# Nanobody design against a STAS domain-containing protein from Geobacteraceae

Target sequence: MGKKVFVNKANITLEGPLTVERAKELHLLLVERLDGMPEQAGGAAIDLCRVDDIDACGCQLLALFLENLKRRGAAPMLTAAPAAVRERIVTLGFGELLALQPEP

Starting nanobody (the binder), numbered sequentially along the chain: QVQLVESGGGLVQAGGSLRLSCAASGSISNIYAMGWYRQAPGKQREVVATSILGGSPNYADSVKGRFTISRDNDKNTVDLQMNNLKPEDTADYYCRAFVPSRRRGVDSYWGQGTQVTVSS

Predicted starting complex, target first:
């Protein structure tokens, strides 16, 4: 054996529309979540199961959030995106920037 | 469970190169990201480079242009090519792998580390 197994979880749940109409609210929410994260957070699952819409502004805010997580050493993963939200992300051209995982 | 084994560390003169390798075994089909981290004496562990499936590699500012992370899915390895090494790169280097967890979160695994010493 000889290998150590470390379980390191950070769940972030977003809900509702991630769109330009909520930009100020979303920005404040994401900054607050970033400030509250543990110093040694490794993985960061961002659960989108309750998100019902997204536009380019939402994608850009999310991308900025993921960039800050990566600078802290985390490997962020978007999870549970509804099909329509997933399609919008791809159609808007943000699949690679957000590292959208293939559907299982 | 995932097991990670690092290799390739050692002593090298400043300006030299080393290639670190990390082999993953066990339940590896769900690994969505792998990365290299380092810890110098008296310092906190810091990210060096990460490779997230579907995205571009990410690097710490201090190593950009000198280090290259690469992943080989056929061999289940992640390598770190380190060029133009400096004494401040001296540290224990650790491989890390990330997998989804059952609670829609993320689990991670660490290797035991490999020492890199860069002499002036």
């Amino acid at each position: 054996m000889g290998k150590k197994v470390f379980v390191n979880k950070a769940n972030i749940t977003l809900e509702g529309p991630l769109t330009v109409e909520r930009a100020k609210e979303l920005h404040l929410l994401l900054v607050e979540r970033l400030d509250g994260m543990p110093e040694q957070a490794g993985g960061a699952a961002i659960d989108l199961c309750r998100v019902d819409d997204i536009d380019a502004c939402g994608c850009q805010l999310l991308a900025l959030f993921l960039e800050n997580l990566k600078r802290r050493g985390a490997a962020p993963m978007l999870t549970a995106a509804p099909a329509a939200v997933r399609e919008r992300i791809v159609t808007l051209g943000f699949g690679e920037l957000l590292a959208l995982q293939p559907e299982p | 469970q995932v097991q990670l084994v690092e290799s390739g560390g050692g002593l090298v003169q400043a300006g030299g190169s080393l290639r670190l390798s990390c082999a993953a075994s066990g339940s590896i089909s769900n690994i969505y990201a792998m990365g290299w981290y380092r810890q110098a004496p008296g310092k906190q562990r810091e990210v060096v480079a990460t490779s997230i499936l579907g995205g571009s590699p990410n690097y710490a500012d201090s190593v950009k242009g000198r280090f290259t992370i690469s992943r080989d899915n056929d061999k289940n390895t992640v390598d770190l090519q380190m060029n133009n090494l400096k004494p401040e790169d001296t540290a224990d280097y650790y491989c890390r792998a990330f997998v989804p967890s059952r609670r829609r979160g993320v689990d991670s695994y660490w290797g035991q580390g490999t020492q890199v010493t860069v002499s002036s």

All structures and outcomes here come from a prediction model, and no binding has been measured.

## Variant 1

Problem: What does p.Gly54Ala/p.Gly55Ser do in the binder's CDR2 loop?

Solution: The pair is predicted to be beneficial and becomes the current lead. Both glycines only graze target Glu96 and Ala99. Ser55 now rests against Ala99, while Ala54 brushes a wider patch. Small side chains may fill space and steady a flexible loop.

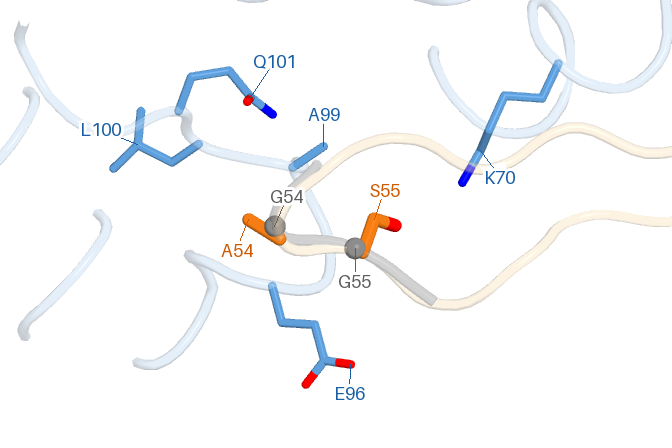
Replacements p.Gly54Ala/p.Gly55Ser near target Glu96, Ala99 and Gln101, with old side chains gray, new ones orange and target residues blue. Only one of the repeated predictions is pictured each time, with dashes for its possible hydrogen bonds; the text goes by what most predictions agree on, which may be fewer bonds.

## Variant 2

Problem: How does p.Ser55Lys/p.Arg96His/p.Ser108Gln, spanning CDR2 and CDR3, compare?

Solution: It ranks far lower. Ser55 and Arg96 lie against target Ala99 and Gly42 in the current lead, but none of the new residues keeps a stable contact. The binder docks differently, which obscures the individual effects.

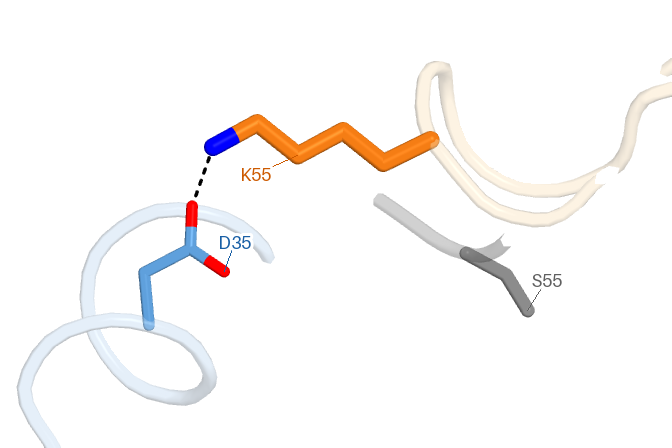
Replacement p.Ser55Lys and target Asp35, with the old binder laid onto the new pose.

## Variant 3

Problem: What follows from p.Ile52Ser/p.Ala54Gly in CDR2?

Solution: By the model, this variant is much less likely to bind. Ile52 fits against target Lys70 and Ala75, whereas the short, polar serine makes no lasting contact. Binder Ser56 also loses its hydrogen bond to target Glu96. Since Gly54 merely restores the starting residue, the lost hydrophobic packing is the likelier cause.

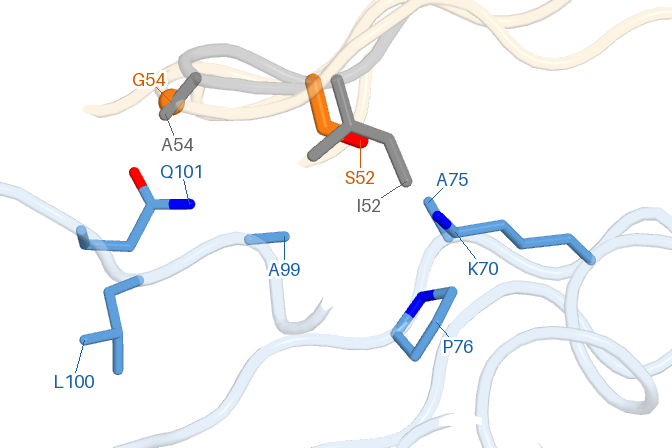
Replacements p.Ile52Ser/p.Ala54Gly near target Lys70, Ala75 and Ala99.

## Variant 4

Problem: How does the binder respond to p.Ile52Leu in CDR2 with p.Arg104Asn in CDR3?

Solution: The combination is predicted to be strongly deleterious. Neutral Asn104 gives up arginine's salt bridge with target Asp47, making a backbone hydrogen bond to target Asn11 instead. Leu52, branched differently from isoleucine, leaves target Lys70 and Ala75 for Pro76. Either change could be costly.

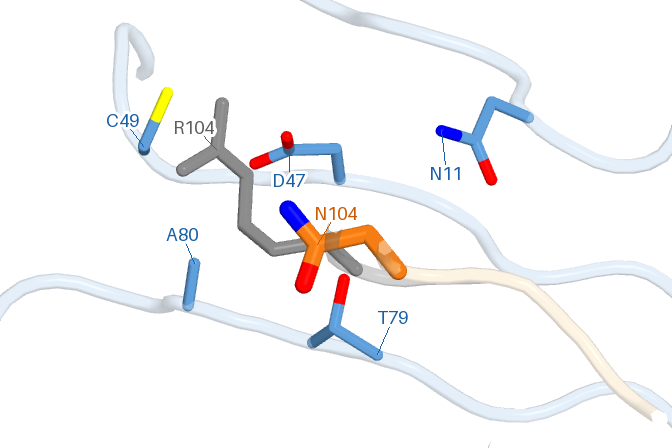
Replacement p.Arg104Asn near target Asn11, Asp47 and Ala80.

## Variant 5

Problem: What is the effect of p.Gly105Tyr/p.Val106Ile in CDR3?

Solution: The predicted effect is neutral, so the current lead stays. Tyr105 reaches target Lys9 and Asn11, which glycine does not, and Ile106 covers target Gly43, Ala45 and Met77 as valine does. Binder Asp107 and Trp110 lose packing, possibly offsetting any gain.

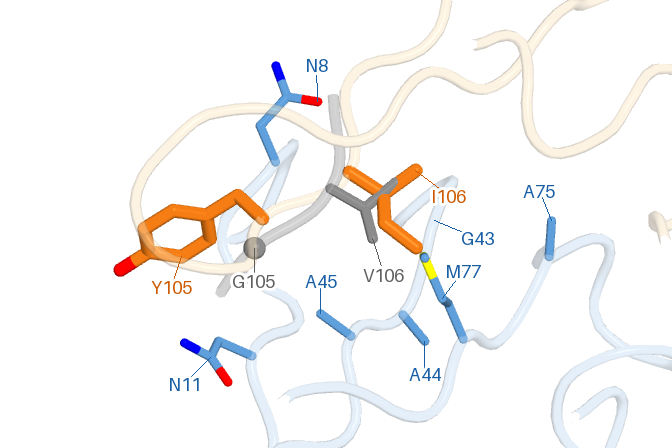
Replacements p.Gly105Tyr/p.Val106Ile near target Asn11, Gly43, Ala45 and Met77.

## Variant 6

Problem: Where does p.Ala54Ser in CDR2 with p.Tyr109Met in CDR3 rank?

Solution: It ranks far lower, and the model finds no reliable way to dock it. In the current lead, Ala54 only skims the target around Ala99, and Tyr109 skims target Phe6. Such light contacts do not explain the drop.

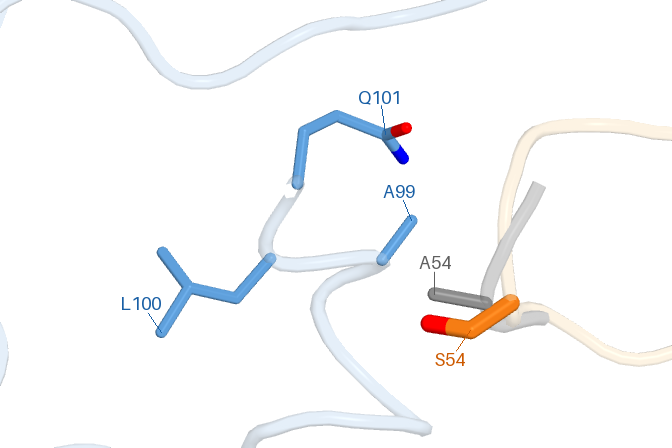
Replacement p.Ala54Ser near target Ala99, Leu100 and Gln101, with the variant laid onto the earlier pose.

## Variant 7

Problem: What comes of p.Asn58Phe in CDR2 with p.Gly105Asn in CDR3?

Solution: This variant ranks higher and takes over as the current lead. Asn58 meets only target Lys70, while Phe58 spreads across Glu67, Lys70 and Arg71 on a target helix. These charged residues have nonpolar stems that can suit an aromatic ring. Asn105 adds contact with target Lys9, so both replacements may contribute.

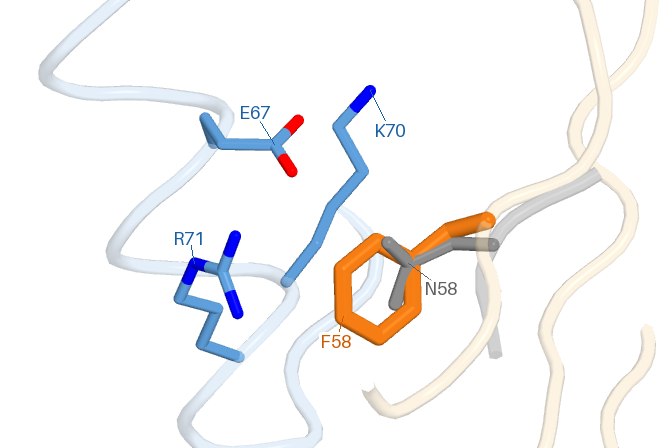
Replacement p.Asn58Phe near target Glu67, Lys70 and Arg71.

## Variant 8

Problem: How does CDR2 fare with p.Ala54Val/p.Phe58Leu?

Solution: Binding becomes much less likely, by the model, and the binder's placement is uncertain. Leucine lacks the flat ring that Phe58 lays on target Glu67, Lys70 and Arg71. Valine might also crowd the loop near target Ala99, but the two effects cannot be separated.

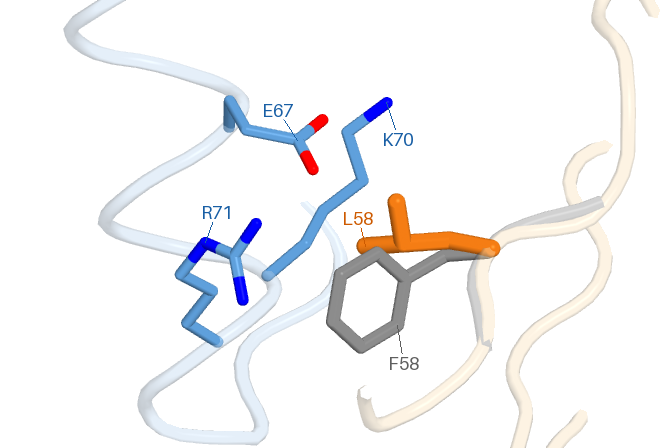
Replacement p.Phe58Leu near target Glu67, Lys70 and Arg71, with the variant laid onto the earlier pose.

## Variant 9

Problem: What happens with p.Ser56Lys in CDR2 and p.Asn105Gly in CDR3?

Solution: The rank is about the same, and the current lead is retained. Lys56 exchanges serine's hydrogen bonds with target Glu96 for packing against it, and Gly105 lets go of target Lys9. Both positions appear tolerant, which hints that Phe58 matters more than Asn105 in variant 7.

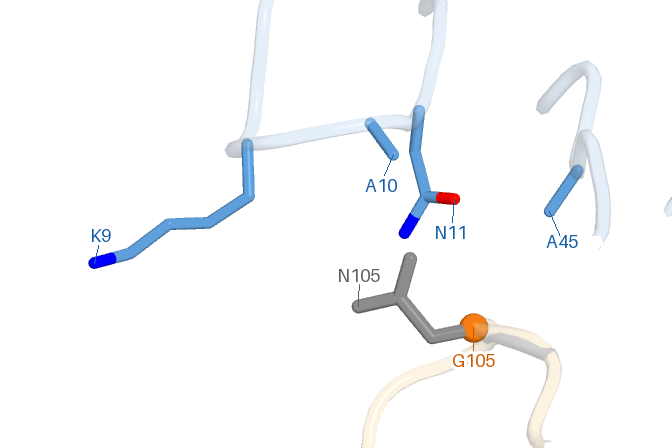
Replacement p.Asn105Gly near target Lys9, Asn11 and Ala45.

## Variant 10

Problem: What does the model make of p.Phe98Val/p.Asn105Gly in CDR3?

Solution: A strongly deleterious effect is predicted. Phe98 covers target Gly42, Gly43 and Ala75, but valine reaches only Ala75. Gly105 is tolerated in variant 9, so suspicion falls on the missing ring. Glycines leave the target backbone exposed, a surface that a broad, flat side chain can cover well.

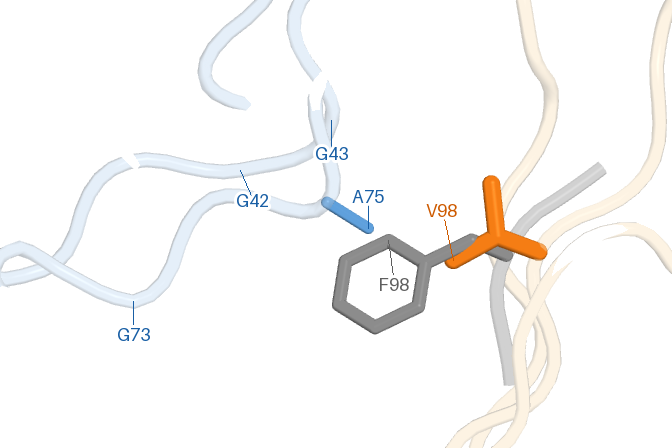
Replacement p.Phe98Val near target Gly42, Gly43 and Ala75.

## Variant 11

Problem: How does p.Tyr32Arg/p.Ala54Tyr/p.Phe58Ile, across CDR1 and CDR2, perform?

Solution: It ranks far below the current lead, with no dependable docking. Tyr32 normally hydrogen-bonds to the backbone of target Ala75 and lies against Met77, a nonpolar setting that may suit arginine poorly. The variant also removes the ring at binder position 58 and greatly enlarges position 54, leaving the cause unresolved.

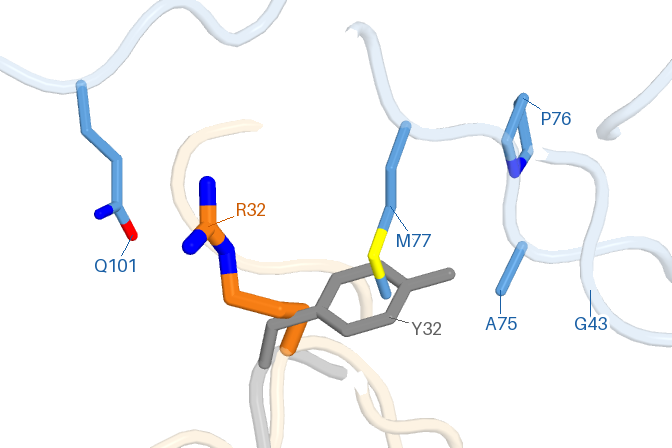
Replacement p.Tyr32Arg near target Ala75, Pro76 and Met77.

## Variant 12

Problem: What results from p.Phe98Leu/p.Val106Asn/p.Ser108Gly in CDR3?

Solution: The model rates it much less likely to bind and cannot place it with confidence. In the current lead, Phe98 and Val106 flank target Gly43, and Val106 also meets target Ala45 and Met77. Removing a ring and bringing a polar amide to this nonpolar patch could both hurt, while Ser108 has little contact to lose.

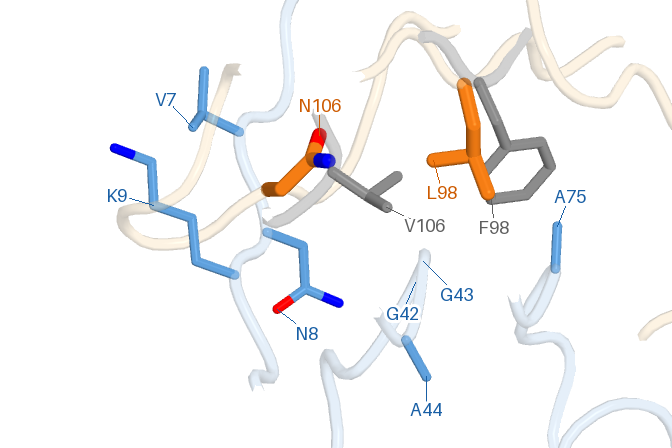
Replacements p.Phe98Leu/p.Val106Asn near target Gly42, Gly43 and Ala75, with the variant laid onto the earlier pose.

## Variant 13

Problem: What do p.Ile52Leu/p.Phe58Ile in CDR2 and p.Arg103Glu in CDR3 do together?

Solution: They rank far lower. Leu52 again leaves target Lys70 and Ala75, and Ile58 keeps Lys70 but misses Glu67 and Arg71. Binder Leu53 and Ser55 lose hydrogen bonds too, suggesting that CDR2 sits less well. Arg103 only grazes target Asn11 and Glu103 has no steady partner, though the charge reversal could still matter.

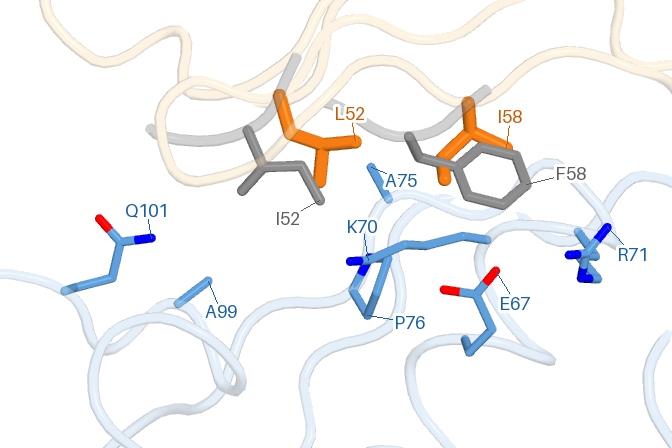
Replacements p.Ile52Leu/p.Phe58Ile near target Glu67, Lys70, Arg71 and Ala75.

## Variant 14

Problem: How do p.Leu53Met in CDR2 and p.Val106Ile/p.Ser108Asp in CDR3 affect the design?

Solution: The variant is more likely to bind, by the model, and becomes the current lead. Met53 preserves the backbone hydrogen bond to target Gln101, Ile106 keeps valine's partners, and Asp108 lightly meets target Gly42 and Gly43. Binder Tyr32 moves its hydrogen bond from the backbone of target Ala75 to that of Pro76. That shift also occurs in variants 5 and 10, so the contacts offer no clear explanation.

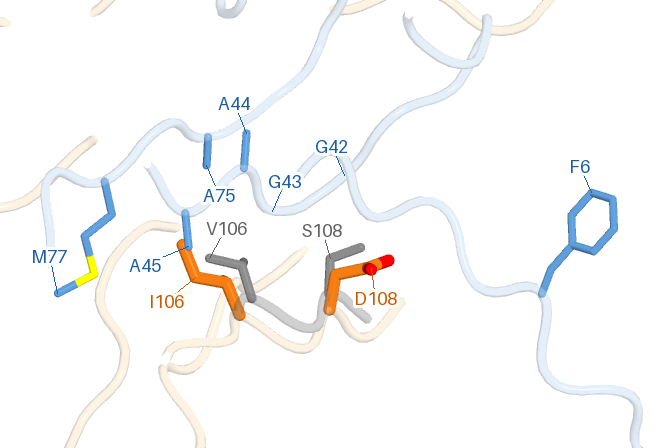
Replacements p.Val106Ile/p.Ser108Asp near target Gly42, Gly43, Ala45 and Met77.

## Variant 15

Problem: What is the outcome of p.Phe98Met/p.Asn105His in CDR3?

Solution: It is predicted to be highly deleterious. His105 retains asparagine's hydrogen bond to target Asn11 but loses Lys9. Met98, like valine earlier, touches target Ala75 and leaves Gly42 and Gly43 behind. This suggests that the site needs the ring's shape as well as its hydrophobicity.

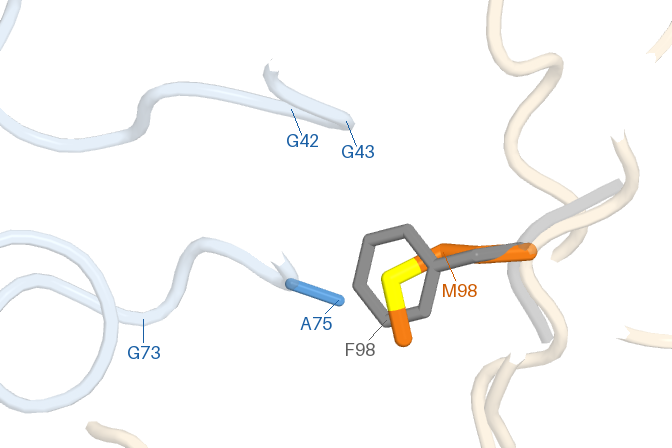
Replacement p.Phe98Met near target Gly42, Gly43 and Ala75.

## Variant 16

Problem: How does p.Tyr32Thr in CDR1 with p.Pro100Val/p.Asp107Ala in CDR3 compare?

Solution: The rank falls sharply, and no trustworthy complex emerges. Threonine is probably too short to match Tyr32's reach to target Pro76 and Gln101. Valine lacks the rigidity of Pro100, which rests on target Met77, and alanine cannot form Asp107's salt bridge with target Lys9. Any of these could contribute.

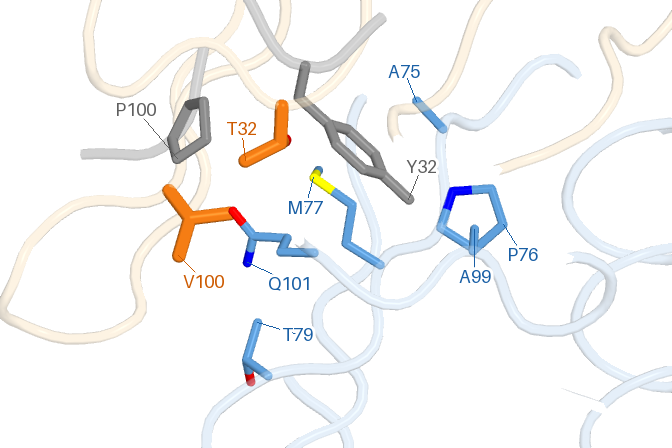
Replacements p.Tyr32Thr/p.Pro100Val near target Pro76, Met77 and Gln101.

## Variant 17

Problem: What follows from p.Tyr32Ile in CDR1 with p.Ile106Val in CDR3?

Solution: By the model, binding is far less likely. Val106 meets the same target residues as isoleucine and is present in earlier leads. Ile32 keeps target Met77 but loses Gln101 and the hydrogen bond to Pro76, making the removal of tyrosine the more plausible cause.

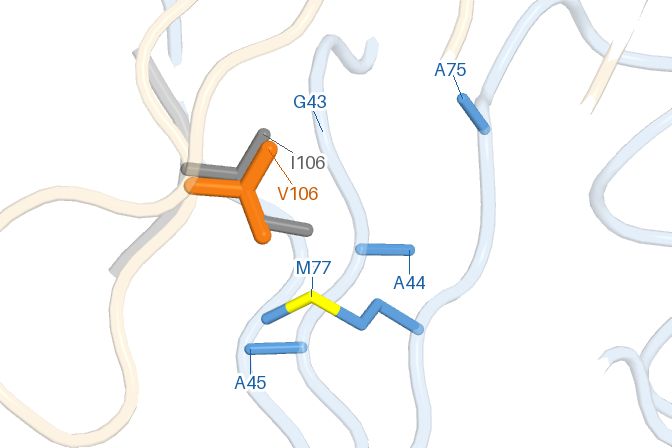
Replacement p.Ile106Val near target Gly43, Ala45 and Met77.

## The final design and what the target wants

The best design is variant 14, which carries p.Leu53Met/p.Gly54Ala/p.Gly55Ser/p.Asn58Phe/p.Gly105Asn/p.Val106Ile/p.Ser108Asp. It ranks far higher than the starting nanobody, and its interface is predicted with confidence.

Final sequence: QVQLVESGGGLVQAGGSLRLSCAASGSISNIYAMGWYRQAPGKQREVVATSIMASSPFYADSVKGRFTISRDNDKNTVDLQMNNLKPEDTADYYCRAFVPSRRRNIDDYWGQGTQVTVSS

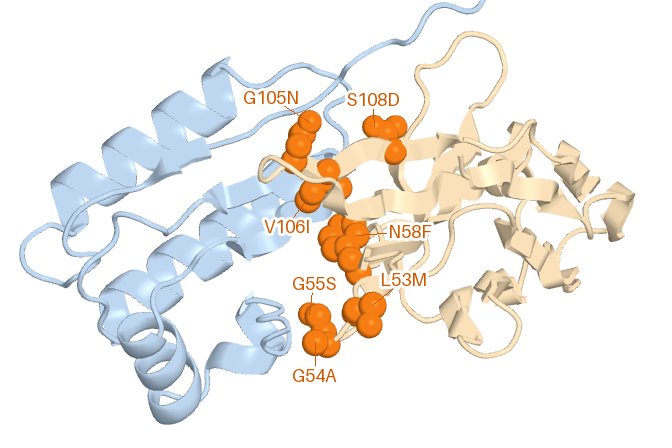
The final complex, with the target pale blue, the binder pale orange and side chains that differ from the start as orange spheres.

The predictions favor aromatic side chains at three binder positions. Phe98 covers target Gly42, Gly43 and Ala75, and Phe58 lies across target Glu67, Lys70 and Arg71. Tyr32 combines packing on target Met77 with a hydrogen bond to the backbone of target Pro76.

Around these, the model favors isoleucine at binder position 52 against target Lys70, valine or isoleucine at 106 against target Ala45 and Met77, and small residues at 54 and 55, specifically alanine and serine. The salt bridges from binder Arg104 to target Asp47 and from binder Asp107 to target Lys9 look worth keeping. Binder positions 56 and 105 appear more permissive.

Every variant combines replacements, so these preferences are inferences. The predictions argue against removing any of the three rings, exchanging binder Ile52 for serine or leucine, enlarging binder Ala54, or putting a polar residue at binder position 106.